The binder, an antibody Fv, covers a mostly helical surface of the bacterial ribosomal protein uL22, where a hydrophobic patch lies beside charged side chains and short loops. All structures and binding outcomes here are computed, not measured.

Target: MEYQATTKYIRTSTRKVRLIADAIRGKRVDRAIAILAMTPKIAAEPILKTLLSAIANAKKTVADAHTLGITQIIVMGGPVMKRFHAVSRGMAHAYKKRMTHVKIVIEEKGDQPSSKAGK

Starting design: VH: QVQLVQSGGEVKKPGASVKVSCKASGYTDDLYPISWVRQAPGQGLEWMGWIFIFGGVTKYAQKVQGRVSMTIDTHTSTANMELRSLRSDDTAVYYCAKLLLSMFVVSEEQLEDVWGQGTTVTVSS VL: DVVMTQSPLSLPVTLGQPASISCRSSQSLVSFSGDSDLSWFQQRPGQSPRRLIYKASSRASGVPDRFSGSGSGTDFTLKISRVEAEDVGVYYCMQEAQWPITFGGGTKVEIK

In silico complex, binder last:
């Protein structure tokens, strides 16, 4: 059974988010949390919140959520950031060129150790 | 409501270790961290680290990295912090706290901090 | 580490008068959501700390409306519109935008 969550309009660059997503793709959820805890908070936070939301959804039906594994992380680029001169929202100039969206899908992995979960 | 009750104060010699316990009453949710914060006499607050209850994942402040171990026993709802190789500048009140950090809050129900009463650790030669 | 600088370090105030405490961070505290990850805590004598403000300007549950927070990015202010005797204590700002979490050095509020 699949469980998922999505976070939209992340201001962190798509490149940074993809690097972190690649590091946790295919990992068991407890291992992914450990990796994110070693990652700089500003870049890790949106991914961790998305993962925790997916885990919370799974806990509604799964007794032991520690066996869940990440089967998909989809990182999508958003719209290009507006320039400061044309339309001002105070600090909007020089912001990232695009906003990022992240979707995380998790599934039960059975009894396998996290290091052997594969992709 | 969750309450955090800490173990009693301790007096230690330099080089020893101390273990401070933090028992949660009414504790049912494991998707948030327990933080440890200390306060030396007459000084401000210093964050030592957190343990994320789900999976037991830890993050330690660099100043105490290598000397500290944080664990949680979900059966007894007890978090433990052990600080090894004690020095006189480790003399402080040690707090455990359900300290709401935005990256761990996924629902509005988690909007209230809970602090333990504090545990005084005195390190004297 | 993000350095949090508070001023003043000591703030004697007259009952019923306003008080203002400043906190400056060495780096921006803006999160991925656009909020500033800055909280204010109060520690009354002999007690554990208590959160007053989160996300720079939001009052925590049960906090009187005489407490307000403002600011964004790197500059933040806690205001007490009318100081009461129970407001004596030390006030700390705290950032959670980056690891490690860091607190300001504190501002001691006293009744003069």

Antibody residues are marked HC (heavy chain) or LC (light chain) and numbered sequentially along each chain. Unmarked residues are the target's. The parent is the best design so far.

Q: Do HC M103->V and LC F32->L undermine what the parent does well?

A: Yes, predicted binding falls sharply. In the parent, HC M103 in CDR-H3 packs against K41, E45 and L48, and LC F32 in CDR-L1 against E45, P46 and K49. Both side chains shrink, and no reliable pose emerges.

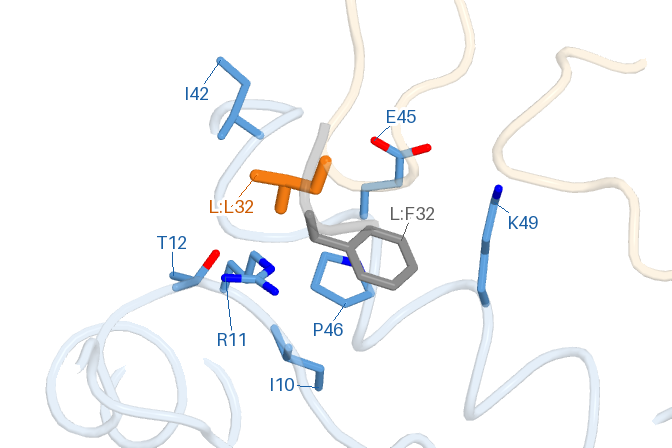
LC F32->L near E45, P46 and K49, with the old side chain gray, the new one orange and target residues blue. The close-ups each come from a single predicted structure, whose polar contacts are dashed; a bond that most other predictions lack is treated as absent in the text.

Q: How do HC E108->D and LC F32->L affect complex formation?

A: It is predicted to be strongly disfavoured, again without a dependable pose. HC E108 has no lasting target contact, so suspicion falls on the leucine, which may cover less surface than the aromatic ring.

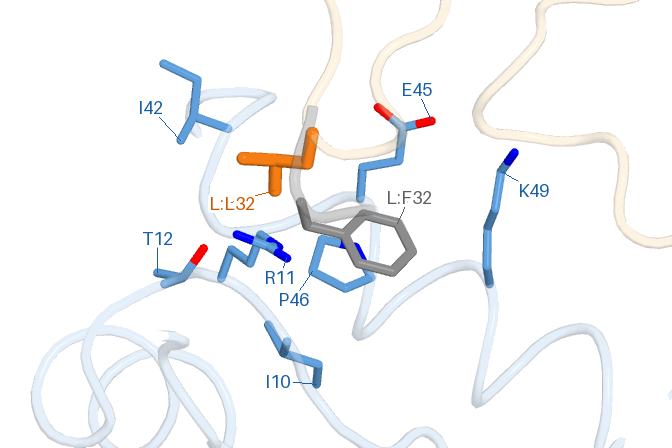
LC F32->L beside I42, E45, P46 and K49.

Q: Are HC L31->Y and LC E96->D likely to strengthen binding?

A: No, they probably weaken it. HC L31 rests on I55, A56 and K59, and LC E96 hydrogen-bonds to K41 through its backbone. Tyrosine adds bulk and aspartate shortens reach, but the pose is too uncertain to blame either.

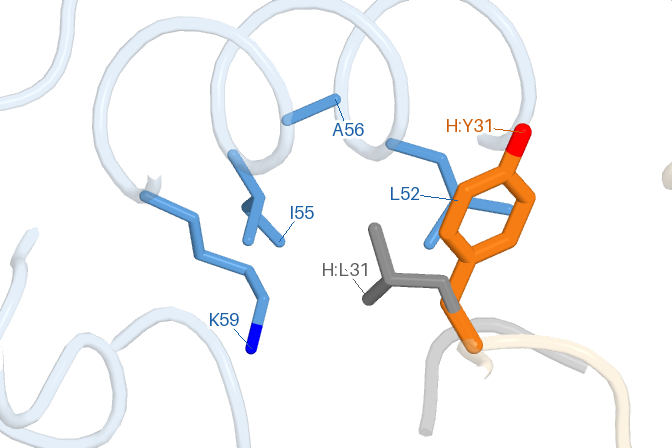
HC L31->Y overlaid on the parent's pose, near I55, A56 and K59.

Q: On a budget that covers only improvements, does HC G55->K qualify?

A: It doesn't; predicted binding drops steeply, with no credible pose. This CDR-H2 glycine only grazes D30 and H66. Lysine might have paired with D30, but the loop may need glycine's small size or backbone freedom.

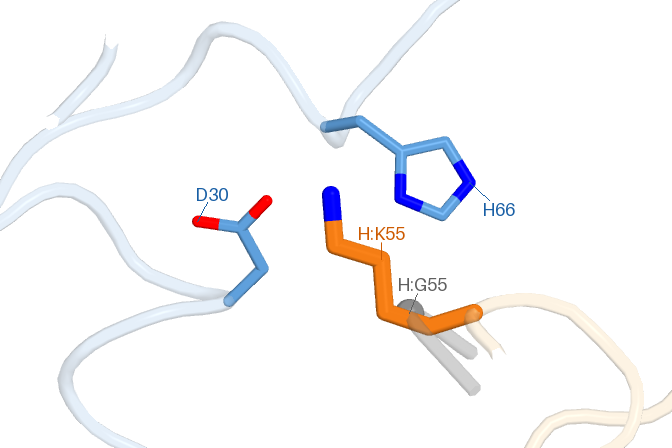
HC G55->K overlaid on the parent's pose, near D30 and H66.

Q: Which way does binding move with HC V57->M and LC V30->K?

A: No real change is predicted. HC M57 trades valine's contact with I33 for I35 and M38, keeping A34, while the light chain mutation gives up a faint touch on I42. The pose shifts, breaking HC D30's salt bridge to K59 and moving HC L31 toward D30, I33 and H66. Gains and losses appear to cancel.

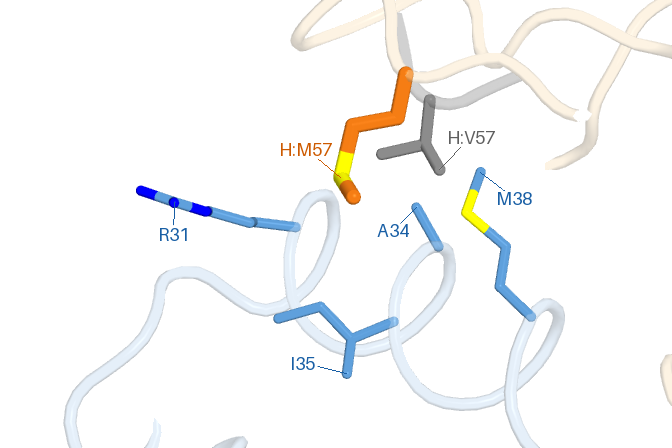
HC V57->M near A34, I35 and M38, with the parent overlaid on the new pose.

Q: Do HC F54->H and LC S31->A undercut the parent?

A: Yes, modelled binding weakens and the pose becomes uncertain. HC F54 sits among V29, I33, I55, A65 and H66, a largely nonpolar site that plausibly suits histidine less well. LC S31 only brushes I42, though its part cannot be separated.

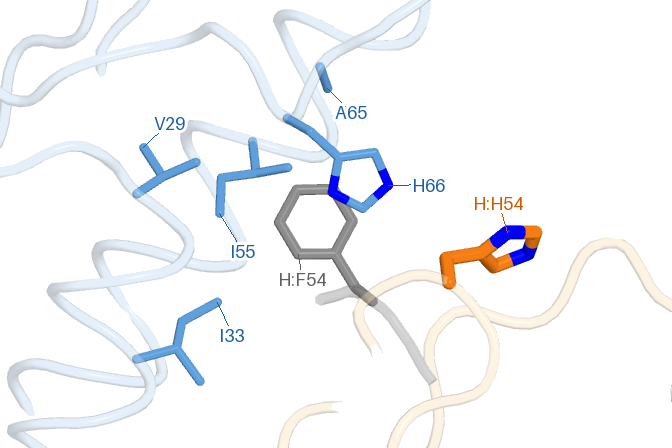
HC F54->H overlaid on the parent's pose, among V29, I33, I55, A65 and H66.

Q: What do HC M103->V and LC S33->N do to complex formation?

A: It is predicted to be strongly favoured, and this variant becomes the parent. Valine keeps methionine's three partners, and LC N33 comes just within reach of R11. LC F32 gains a backbone hydrogen bond with R11, although LC D37 loses its salt bridge to K41. Valine is evidently acceptable here, which points further to LC F32->L in the first variant.

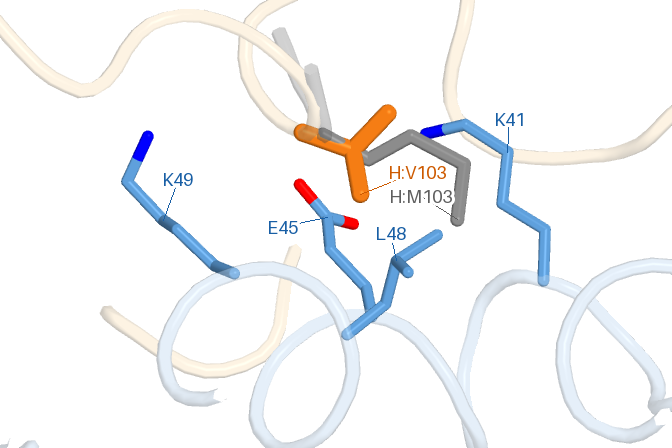
HC M103->V against K41, E45 and L48.

Q: Are HC V103->F, LC D37->V and LC E96->L likely to tighten binding?

A: No, they probably weaken it greatly, and no reliable pose is found. Phenylalanine may crowd valine's spot against K41, E45 and L48. Removing LC D37 could ease repulsion from E45, but the variant strips two acids from near the positive K41.

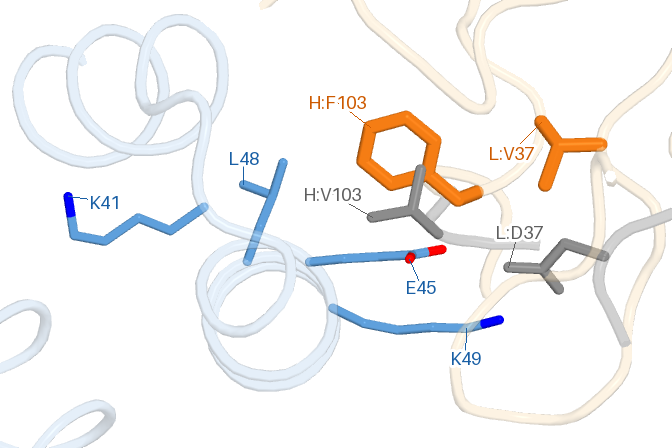
HC V103->F and LC D37->V near K41, E45 and L48.

Q: Do HC L31->M, HC V103->G and LC D37->N earn a place in the budget?

A: They don't; predicted binding plunges. Together they alter the packing on I55, remove a side chain from L48 and neutralise an acid near E45. Without a trustworthy pose, the cause stays open.

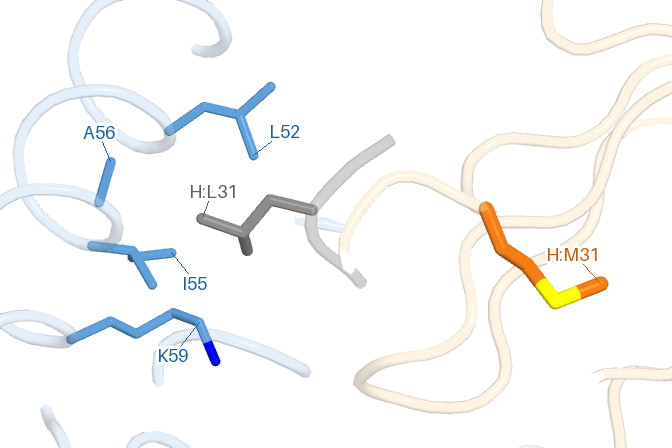
HC L31->M overlaid on the parent's pose, near I55, A56 and K59.

Q: In which direction do HC S102->L and LC F32->L take binding?

A: Downward, the model predicts. HC L102 keeps the backbone hydrogen bond to K49 but lacks serine's bond to E45. LC L32 packs only on I42 and P46, losing the R11 bond and the ring's reach to T7, I10, E45 and K49.

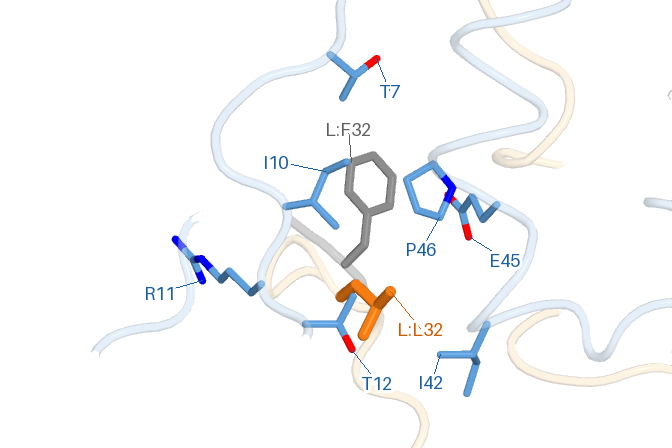
LC F32->L near I10, R11, I42 and P46.

Q: Does LC P100->D undermine the parent's strengths?

A: No, it is predicted to build on them, and it is carried forward. Neither residue makes steady target contact, so the effect looks indirect. Replacing proline may let CDR-L3 settle differently: neighbouring LC W99 gains a hydrogen bond to the T39 backbone and takes over packing on A37 from HC W50.

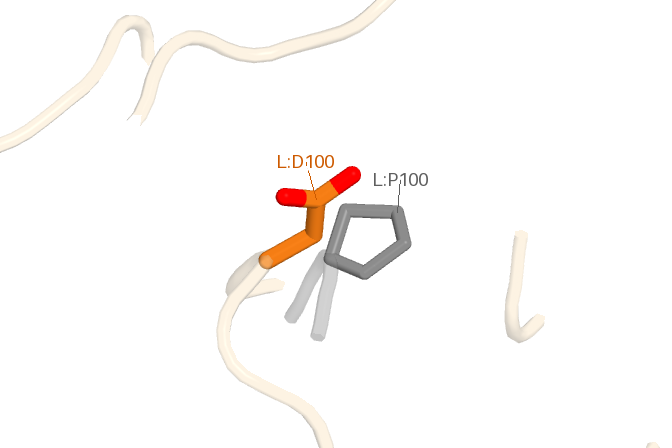
LC P100->D, with no target residue close enough to draw.

Q: What is the effect of HC P33->T on complex formation?

A: It is predicted to be heavily disfavoured. This position also lacks steady contact, yet HC D30 loses its K59 salt bridge and HC L31 leaves A56 and K59, while HC D29 gains a backbone bond to K59. Proline may hold CDR-H1 in shape.

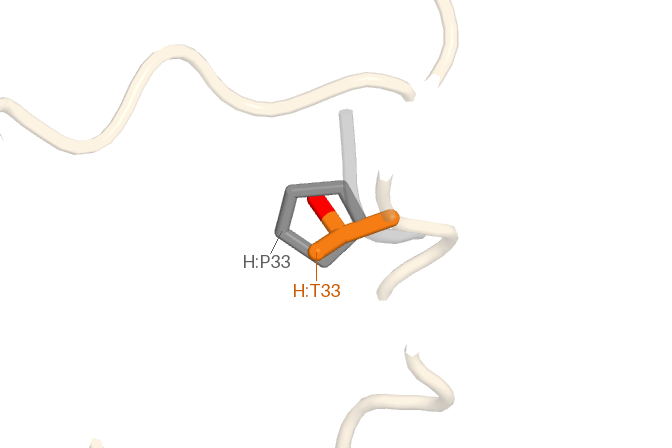
HC P33->T, with no target residue in drawing range.

Q: Are HC S102->L, HC V103->G and LC F32->N likely to strengthen binding?

A: Yes, likely, and this variant becomes the parent. HC L102 retains the backbone bond to K49, and HC G103 merely skims valine's partners. LC N32 replaces broad ring packing with hydrogen bonds to T12 and the backbones of R11 and I42, still resting on P46. LC E96 gains a salt bridge to K41. Asparagine's amide can bond where leucine cannot, a plausible explanation, though no mutation here is tested alone.

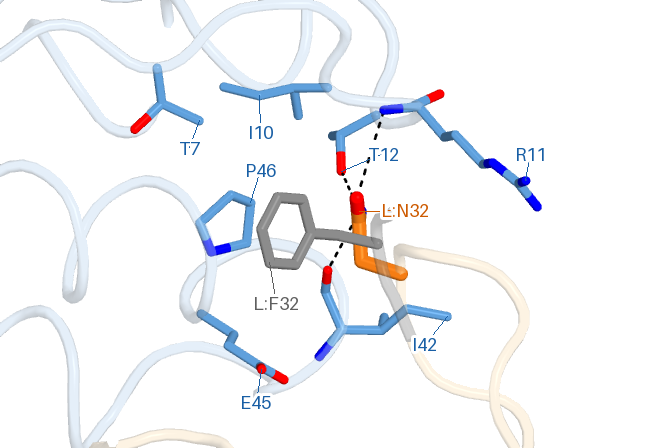
LC F32->N among R11, T12, I42 and P46.

Q: If only gains are worth funding, do HC F54->L, HC V105->F and LC Q98->S qualify?

A: They don't; predicted binding goes down. HC L54 no longer reaches V29, and HC F105 loses valine's backbone bond to K49. LC S98, like glutamine, hardly meets K41, so the heavy chain losses seem the likelier cause.

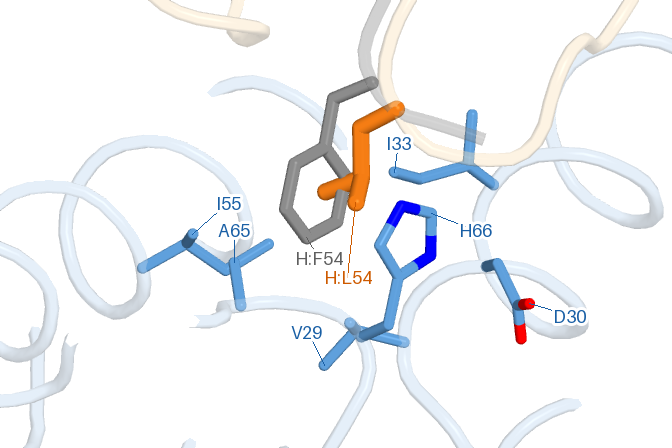
HC F54->L near V29, I33, I55, A65 and H66.

Q: Where do HC D30->E, HC V57->L and HC V105->L move binding?

A: Predicted binding stays about level, so the parent stands. These conservative swaps preserve, respectively, the K59 salt bridge, the packing on I33 and A34, and the backbone bond to K49.

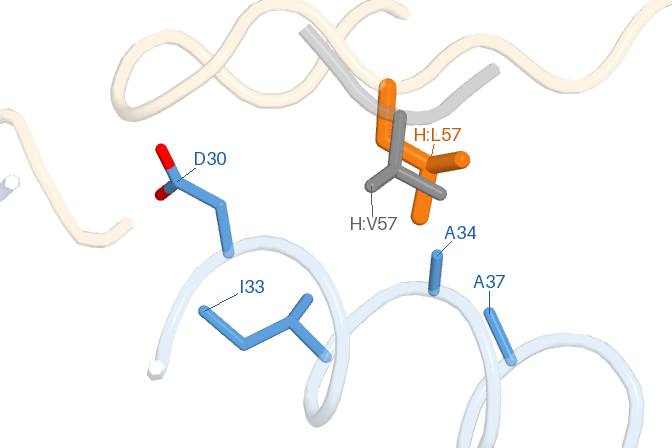
HC V57->L beside I33 and A34.

The best design overall is predicted to bind far better than the start. It carries HC S102->L, HC M103->G, LC F32->N, LC S33->N and LC P100->D.

Final design: VH: QVQLVQSGGEVKKPGASVKVSCKASGYTDDLYPISWVRQAPGQGLEWMGWIFIFGGVTKYAQKVQGRVSMTIDTHTSTANMELRSLRSDDTAVYYCAKLLLLGFVVSEEQLEDVWGQGTTVTVSS VL: DVVMTQSPLSLPVTLGQPASISCRSSQSLVSNNGDSDLSWFQQRPGQSPRRLIYKASSRASGVPDRFSGSGSGTDFTLKISRVEAEDVGVYYCMQEAQWDITFGGGTKVEIK

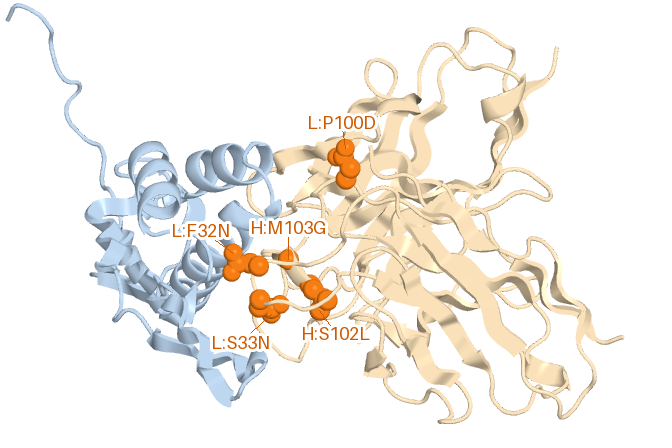
The final complex, with the target pale blue, the binder pale orange and mutated side chains as orange spheres.

The predictions favour hydrophobic cover for the patch around I33, L52 and I55, supplied by HC L31, HC F52, HC F54 and an aliphatic residue at HC 57. They favour acids facing the lysines: aspartate or glutamate at HC 30 for K59, and LC D37 and LC E96 for K41. CDR-H3 holds K49 through backbone bonds, and HC 103 can be small. Beside R11, T12 and I42, the best design uses asparagine at LC 32, while LC W99, apparently helped by LC D100, packs on A37, K41 and L48.

They argue against replacing HC G55 with lysine or HC P33 with threonine. Less certainly, since these came with other mutations, they discourage leucine at LC 32, histidine or leucine at HC 54, and phenylalanine at HC 103 or HC 105.